# Mutating a nanobody against a nuclear transport factor 2 family protein

The target is a nuclear transport factor 2 family protein from the FCB group of bacteria.

Target sequence: MKKHQVIREYYRCYKEADKETLRDILTTDFQHKSEFTIYSNRDEMIEEIWPHVGKSWAENLQIFGTHPEYMVRYKVVGGDRPPRNMAEYIRFEADKIAEIEVFVGRELE

Starting nanobody, numbered sequentially: QVQLVETGGGLVQAGGSLRLSCAASGNKRNFPQWGWYRQAPGKQRELVAAIEYDGSINYADSVQGRFTISRDNAKNAVYLQMNSLTPEDTAVYFCNALTEFYSAGGINFDYWGQGTQVTVSS

Structure prediction before any mutation:
């Protein structure tokens, strides 16, 4: 699967609640870093967040960079919150995503 | 996983004060937002106060100037000082902690406490 395709699948998995595909495209020791939360294990992250997926999602995804490191920008929409600009750093190990760092942008509207 | 535990509710005379506390257990995360909500019998739950991680605060008009929300990030806790209480403040008070997990999929979600009763007698 091309790396841009893997990145698009990552965001689709949250929108459509596709747990098994999400697990398959992440390394076991996947690192997810945001201002308030760090996960160091794929399955730990998935277990905590899964009751909440599908209520908001990324729109207008743009992907920059080349293997093994990418940046994306998108607008998060849905749920009970106003939309917000987002950027994320993405690092691959081989064909799987190994690290994401989240940069939360400003609230829109 | 995460549990929010409220304390400090009870019975108080009109004009009195109470201090509610809520702390998170189960993990060591800090939350971008804490809030207090209340629900009186036969009414919908309403926001009382919210406080952001940076200390920015929003109060409902009905409690502005009487209630003070605060947070202690080291203890992972939120507080509500309620002064000049009236019978209209009688309700179950719930603490709420919001995550901002905005990874792929734009997820955010919150945790709720079980609630603590506040009763203000005339």
């Amino acid at each position: 699967m091309k790396k841009h395709q893997v990145i698009r699948e990552y965001y689709r998995c949250y929108k459509e609640a596709d747990k098994e595909t999400l697990r398959d495209i992440l390394t076991t020791d996947f690192q997810h870093k945001s201002e308030f939360t760090i996960y160091s294990n794929r399955d730990e992250m998935i277990e905590e967040i899964w009751p909440h997926v599908g209520k908001s999602w990324a729109e207008n995804l743009q992907i920059f960079g080349t293997h093994p490191e990418y940046m994306v920008r998108y607008k998060v929409v849905g749920g009970d919150r106003p939309p917000r600009n987002m950027a994320e750093y993405i690092r691959f190990e081989a064909d799987k995503i190994a690290e994401i760092e989240v940069f939360v942008g400003r609230e829109l509207e | 996983q995460v549990q929010l535990v409220e304390t400090g509710g009870g019975l108080v005379q009109a004009g009195g004060s109470l201090r509610l506390s809520c702390a998170a257990s189960g993990n060591k995360r800090n939350f971008p937002q804490w809030g207090w909500y209340r629900q009186a019998p036969g009414k919908q739950r309403e926001l009382v106060a919210a406080i952001e991680y940076d200390g920015s605060i929003n109060y409902a008009d009905s409690v502005q100037g009487r209630f003070t929300i605060s947070r202690d990030n080291a203890k992972n806790a939120v507080y509500l000082q309620m002064n000049s209480l009236t019978p209209e403040d009688t309700a179950v008070y719930f603490c709420n902690a919001l995550t901002e997990f905005y990874s792929a999929g734009g997820i955010n979600f919150d945790y709720w406490g079980q609630g603590t009763q506040v009763t203000v007698s005339s």

None of these binders has been made or tested, and every structure and binding effect is a prediction.

## Step 1: Pro32Lys/Gly106Tyr

The Pro32Lys/Gly106Tyr mutant should bind the target more avidly than the starting nanobody. In CDR3, Gly106 offers only a backbone hydrogen bond to the target's Ser56. Tyrosine keeps it, lays its ring against target Val76, Arg81 and Arg84, and hydrogen-bonds to Arg84. In CDR1, Lys32 touches target Phe36 as proline did, but brings a positive charge near Arg81. The tyrosine looks the likelier contributor, and both mutations enter the current lead.

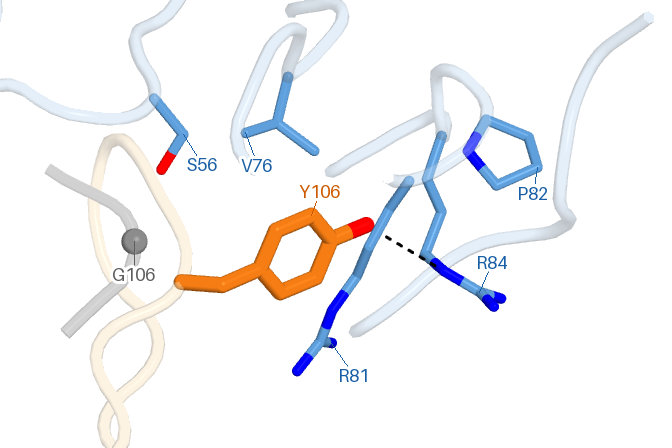
Gly106Tyr beside target Ser56, Val76, Arg81 and Arg84, with the old residue in gray, the new one in orange and target residues in blue. Throughout, dashed lines are the polar contacts of just the one model drawn; the discussion ignores those that don't recur across predictions.

## Step 2: Phe101Ser/Tyr102His/Tyr106Ala/Tyr111His

For this variant, predicted binding is far weaker than the current lead's, and no reliable pose emerges. Four CDR3 aromatics change together. In the lead, Phe101 nestles among target Tyr14, His32, Tyr39, Met45 and Ile49, Tyr102 meets Met86 and Val104, Tyr106 covers the arginines, and Tyr111 hydrogen-bonds to Glu48. Losing so much ring surface plausibly undoes the interface.

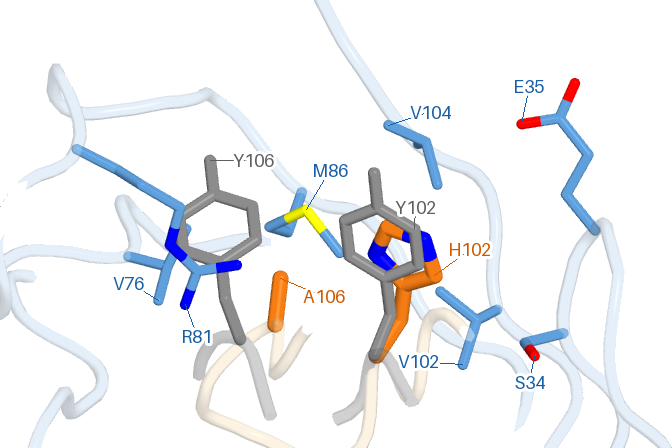
Tyr102His and Tyr106Ala with target Val76, Arg81, Met86 and Val104.

## Step 3: Arg29Leu/Thr99Arg/Ser103Gly/Gly105Ser

This variant is predicted to outperform the current lead. Arg99 in CDR3 keeps threonine's contact with target Thr37 and adds a salt bridge to Glu48. Ser105 fills out a loosely engaged spot, touching target Tyr14 and hydrogen-bonding to the backbone of Ser56.

Gly103 trades serine's hydrogen bonds to target Tyr10, His32 and Glu88 for a backbone bond to Tyr74. In CDR1, Arg29 was by now only grazing the target, and leucine makes no lasting contact. The salt bridge and Ser105 are plausible sources of the gain, and all four mutations carry forward.

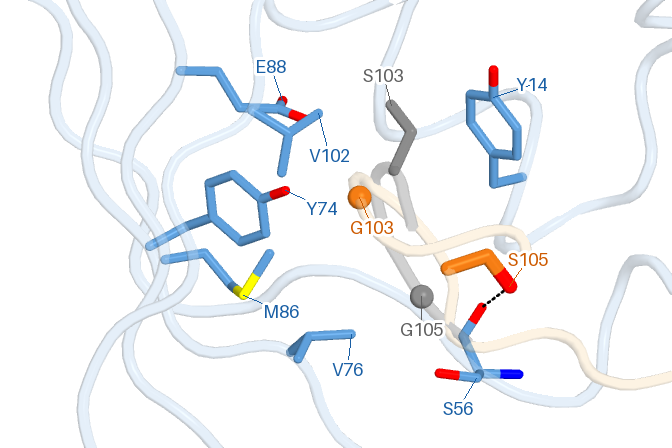
Ser103Gly and Gly105Ser with target Tyr14, Ser56, Tyr74 and Glu88.

## Step 4: Ile107Phe/Tyr111Leu

With Ile107Phe/Tyr111Leu, predicted binding deteriorates relative to the current lead. Ile107 rests on target His52 and Val53, while phenylalanine shifts to Ile49 and His52. Leu111 has no hydroxyl to donate to target Glu48 and only brushes it. Either the lost hydrogen bond or the altered fit could be responsible.

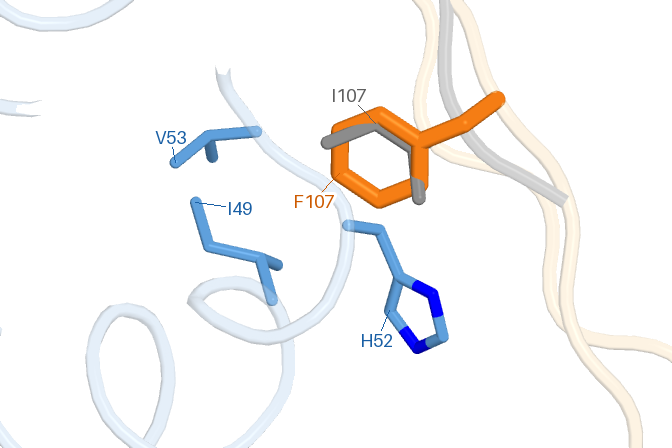
Ile107Phe with target Ile49, His52 and Val53.

## Step 5: Gly103Ser/Ala104Asn

The Gly103Ser/Ala104Asn mutant should bind less avidly than the current lead. Ser103 hydrogen-bonds to target Glu88 but gives up the backbone bond to Tyr74. Ala104 tucks its methyl against target Tyr11 and Tyr14. Asparagine also reaches Tyr74 and moves a backbone bond from Ala58 to Trp57. The binder's Ser105 loses its hold on Tyr14 and the Ser56 backbone, suggesting that the extra bulk displaces the loop.

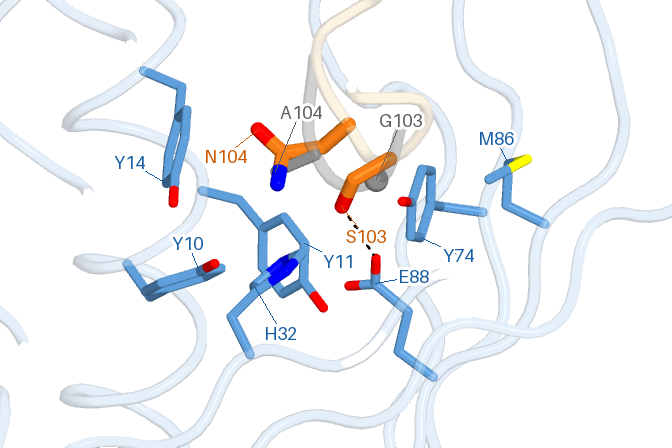
Gly103Ser and Ala104Asn with target Tyr11, Tyr14, Tyr74 and Glu88.

## Step 6: Tyr53Trp/Tyr106His/Asn108Glu/Tyr111Gln

Here the modelled binding is weaker than the current lead's. Trp53 in CDR2 still touches target Phe36, and His106 preserves tyrosine's contacts with Ser56 and Arg81. Glu108 even forms a salt bridge with Arg81, which asparagine barely reached. Gln111, however, loses the hydrogen bond to target Glu48. That is the clearest deficit, and it echoes step 4.

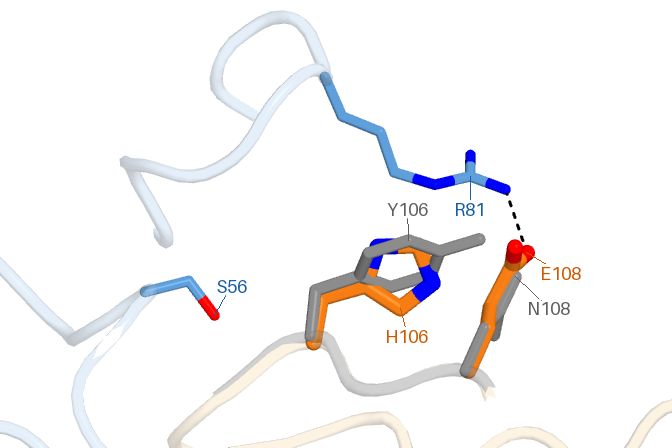
Tyr106His and Asn108Glu with target Ser56 and Arg81.

## Step 7: Tyr53Arg/Ile57Thr/Ala104Pro/Tyr106Arg

This variant is expected to underperform the current lead. In CDR2, Arg53 retains the contact with target Phe36, and position 57 stays off the interface. Pro104 still meets target Tyr11 and Tyr14, but backbone bonds to Ala58 and Tyr74 give way to Ser56 and Trp57. Arg106 bonds to the target backbone at Gly78 and Pro82, yet places its charge beside Arg81 and Arg84. Repulsion and the rearranged backbone bonding may both cost something.

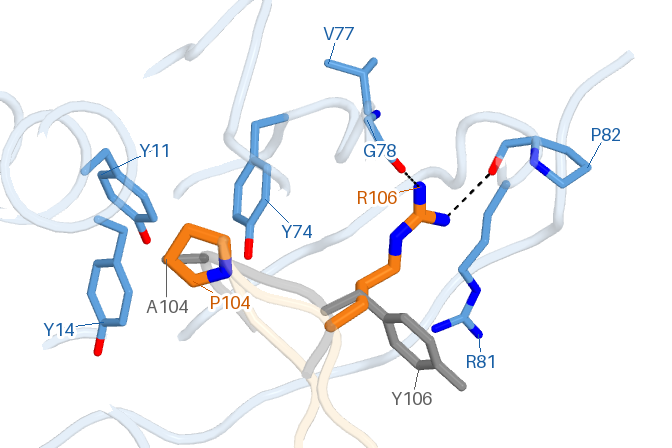
Ala104Pro and Tyr106Arg with target Tyr11, Tyr14, Gly78, Arg81 and Pro82.

## Step 8: Tyr53Met/Glu100Thr/Gly103Asp/Ser105Asp

Predicted binding remains about the same with these mutations, so the current lead stays. Met53 keeps the contact with target Phe36, while Thr100 leaves Phe36 and adds a hydrogen bond to Thr37. Asp103 bonds to target Tyr10, His32 and Tyr74, and Asp105 to the backbone from Gly54 to Ser56. Why no gain? Stripping water from carboxylates is costly, and Asp103 sits near the like-charged Glu88, which may cancel the benefit.

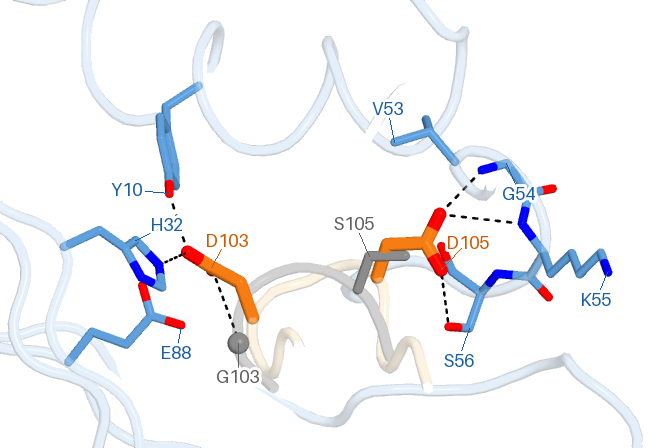
Gly103Asp and Ser105Asp with target Tyr10, His32, Gly54, Lys55, Ser56 and Glu88.

## Step 9: Ser105His/Tyr106Gln

The Ser105His/Tyr106Gln mutant should bind far less avidly than the current lead. His105 reaches target Val53 but loses serine's bond to the Ser56 backbone. Gln106 touches target Val76 and Arg81 without hydrogen-bonding to the arginine, and the binder's Ala104 loses its backbone bond to Ala58. Crowding at 105 and the missing ring at 106 may matter, though these modest contact changes hardly explain so large a drop.

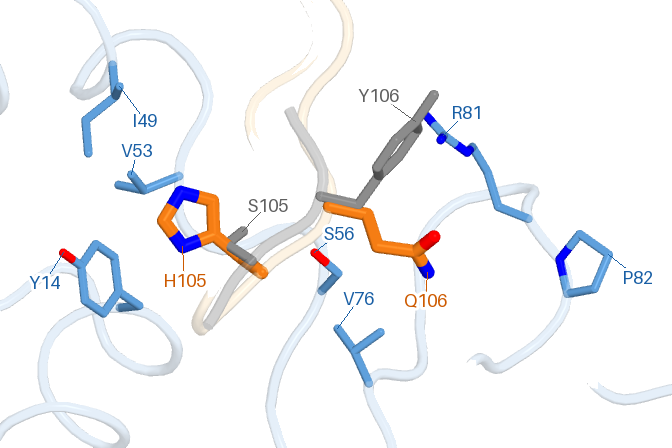
Ser105His and Tyr106Gln with target Tyr14, Val53, Ser56, Val76 and Arg81.

## Step 10: Tyr102His/Ala104Pro

For Tyr102His/Ala104Pro, computed binding is weaker than the current lead's. Tyr102 spans target Arg84, Met86 and Val104 and hydrogen-bonds to the arginine, whereas the smaller histidine keeps only Val104. Pro104 touches more of the target's tyrosines but forfeits backbone bonds to Ala58 and Tyr74. Proline has no amide hydrogen and restricts the backbone, which may suit this spot poorly.

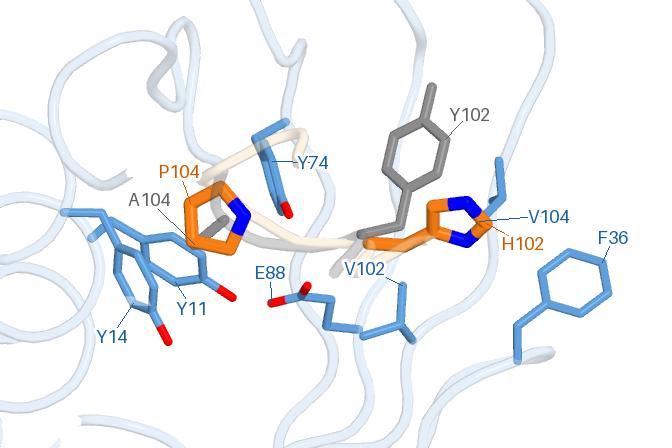
Tyr102His and Ala104Pro with target Tyr11, Tyr14, Tyr74 and Val104.

## Step 11: Tyr102Gly/Ala104Pro

The Tyr102Gly/Ala104Pro variant is predicted to fall short of the current lead. Without a side chain, position 102 only skims the target around Met86. Pro104 again swaps away the backbone bonds to target Ala58 and Tyr74, and the binder's Gly103 loses its own bond to Tyr74. Proline is a recurring suspect, but it never appears alone.

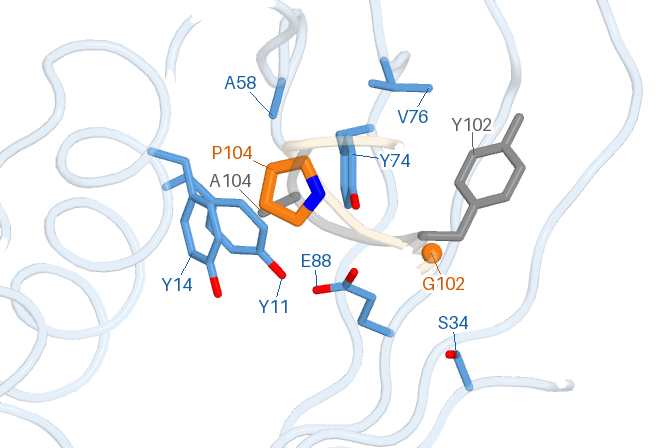
Tyr102Gly and Ala104Pro with target Tyr11, Tyr14, Ser34, Ala58 and Tyr74.

## Step 12: Tyr53Trp/Glu100Val/Ala104Leu/Tyr106Trp

With this set, predicted binding deteriorates sharply against the current lead. Trp53 stays on target Phe36, while Val100 leaves it and keeps the backbone bond to Thr37. Leu104 touches more target residues than alanine but loses the bonds to Ala58 and Tyr74. Trp106 lies against target Arg81 and Arg84 and drops the Ser56 bond. Tellingly, the binder's Phe101 slips off Tyr14 and Met45, as though the larger residues push CDR3 out of its seat.

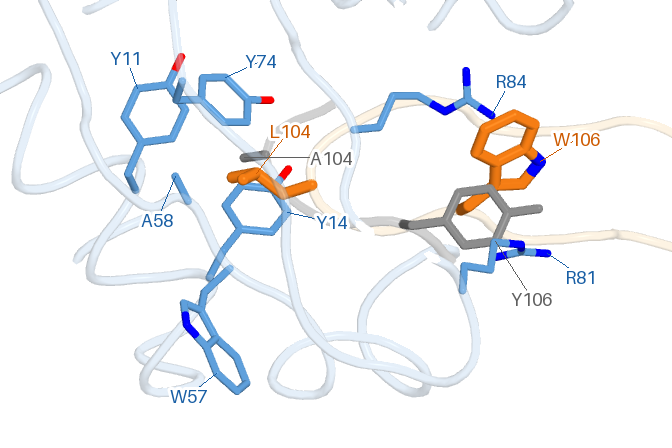
Ala104Leu and Tyr106Trp with target Tyr11, Tyr14, Ala58, Tyr74, Arg81 and Arg84.

## Step 13: Phe31Gly/Ile107Tyr

The Phe31Gly/Ile107Tyr mutant should bind less avidly than the current lead. Tyr107 keeps isoleucine's contacts with target His52 and Val53 and adds Ile49. Phe31 in CDR1 has no lasting target contact, and glycine merely grazes Phe36. The contacts do not explain the decline. A ring may fit poorly at 107, or glycine may loosen CDR1.

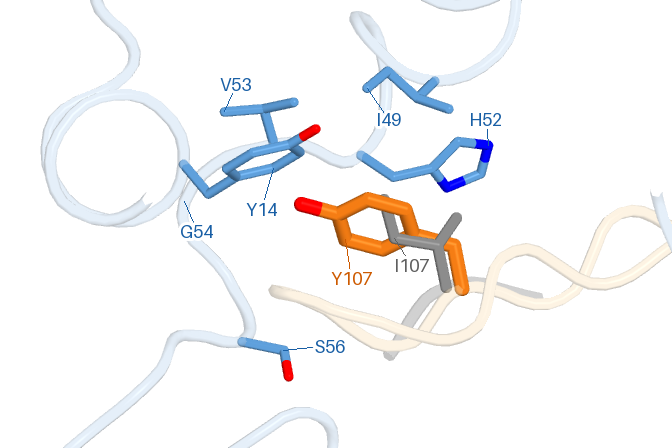
Ile107Tyr with target Ile49, His52 and Val53.

## Step 14: Glu100Ala/Ser105Val

For Glu100Ala/Ser105Val, modelled binding is on par with the current lead, which is retained. Ala100 preserves both the contact with target Phe36 and the backbone bond to Thr37, so the carboxylate appears dispensable. Val105 keeps target Tyr14 but lets go of Ser56. Meanwhile, the binder's Tyr102 moves from Arg84 and Met86 to Phe36, and Tyr106 picks up Val76 and Arg84, perhaps balancing the losses.

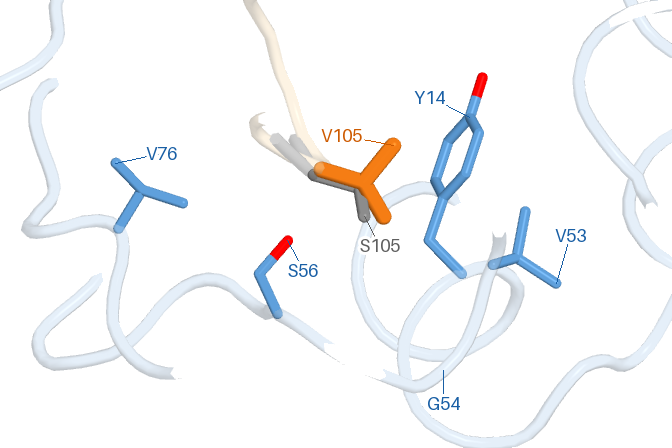
Ser105Val with target Tyr14, Val53 and Ser56.

## Step 15: Tyr53Trp/Phe101Leu/Ala104Asn/Ile107Pro

This variant is predicted to underperform the current lead by a wide margin, and its placement on the target is uncertain. Besides enlarging the binder's residues 53 and 104, it removes the Phe101 ring from its hydrophobic site and puts proline where Ile107 met target His52 and Val53. Weaker packing and a constrained loop are both plausible causes.

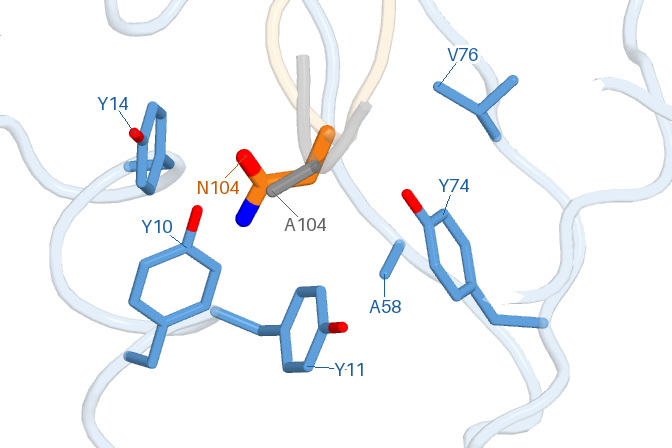
Ala104Asn with target Tyr10, Tyr11, Tyr14, Ala58 and Tyr74.

## Step 16: Asn27Gly/Glu100Phe/Ile107Pro/Tyr111Gly

Predicted binding falls far below the current lead's with these mutations, again without a dependable pose. Asn27 in CDR1 only brushed target Glu44, so the CDR3 changes are likelier culprits. Phe100 adds bulk where glutamate met target Phe36, Gly111 cannot supply tyrosine's bond to Glu48, and Pro107 may distort the loop beside His52.

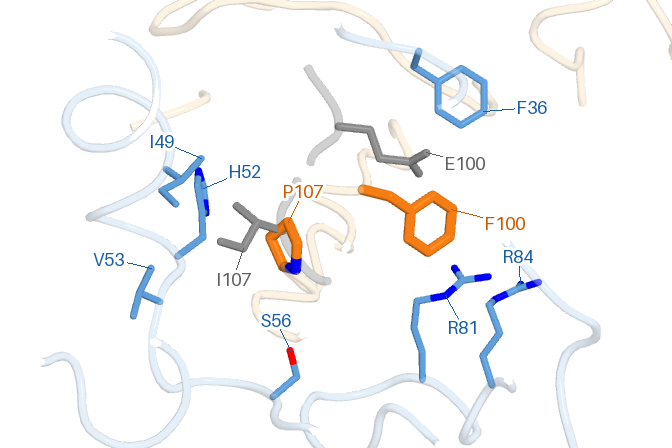
Glu100Phe and Ile107Pro with target Phe36, Ile49, His52 and Val53.

## Step 17: Glu100Ala/Phe109Ile

The Glu100Ala/Phe109Ile mutant should bind more avidly than the current lead. Ala100 again keeps its contacts with target Phe36 and Thr37, and Ile109 rests on Glu48 and His52 just as phenylalanine did. The binder's Tyr102 shifts to Phe36 as in step 14, Ser105 adds a hydrogen bond to Ser56, and Tyr106 regains Val76. Isoleucine may let the loop settle better, but the contacts reveal no clear cause and neither mutation is tried alone. Both are kept.

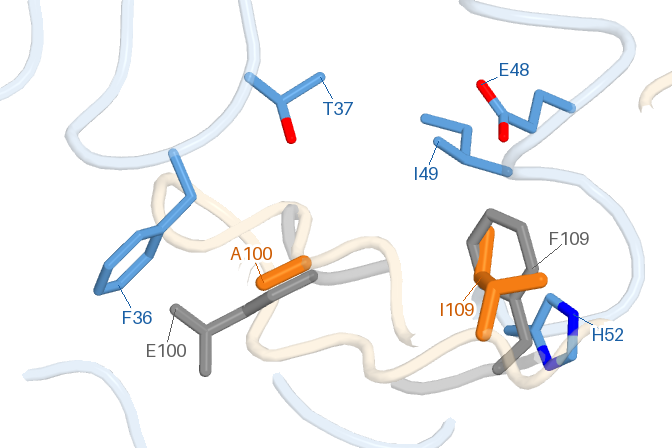
Glu100Ala and Phe109Ile with target Phe36, Thr37, Glu48 and His52.

## The final design

The best design is the step 17 variant, carrying Arg29Leu/Pro32Lys/Thr99Arg/Glu100Ala/Ser103Gly/Gly105Ser/Gly106Tyr/Phe109Ile. It is predicted to bind far better than the starting nanobody, with a confidently modelled interface.

Final sequence: QVQLVETGGGLVQAGGSLRLSCAASGNKLNFKQWGWYRQAPGKQRELVAAIEYDGSINYADSVQGRFTISRDNAKNAVYLQMNSLTPEDTAVYFCNALRAFYGASYINIDYWGQGTQVTVSS

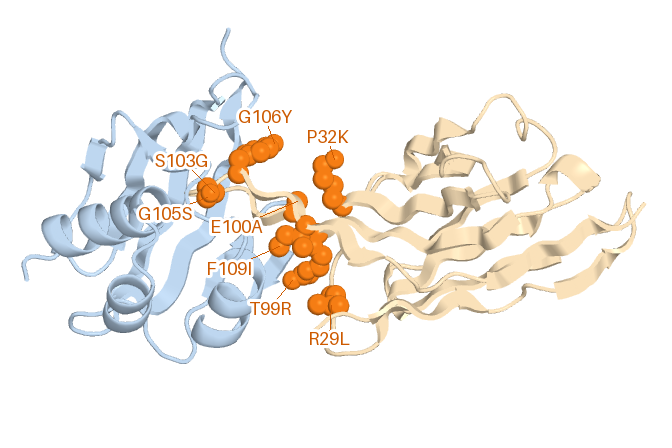
The final complex, with the target in pale blue, the binder in pale orange and side chains that differ from the start as orange spheres.

## What this target wants from a binder

The predictions favor an interface carried by CDR3, with Lys32 and Tyr53 supporting it at target Phe36. Because mutations always come in groups, the preferences at each position are inferences.

The binder's large anchors are Phe101, among target Tyr14, His32, Tyr39, Met45 and Ile49, and Tyr106, against Val76 and Arg81. Tyrosine is also favored at 102, near Phe36. Between the anchors, the models prefer small residues: Gly103 and Ala104 bond to target Tyr74 through their backbones, and Ser105 bonds to Ser56. Aspartate at 103 and 105, or valine at 105, appears tolerated.

Target Glu48 is well served by a positive charge at binder position 99 and a tyrosine hydroxyl at 111. Isoleucines at 107 and 109 suit the patch around target His52, and alanine suffices at 100.

The predictions argue against replacing Phe101 or Tyr111, enlarging Ala104, placing proline at 104 or 107, or putting an aromatic ring at 105 or 107. Arginine at 106, beside the target's own arginines, also looks unfavorable. Extra contacts are not enough here: the favored side chains are those that leave CDR3 seated and its backbone hydrogen bonds in place.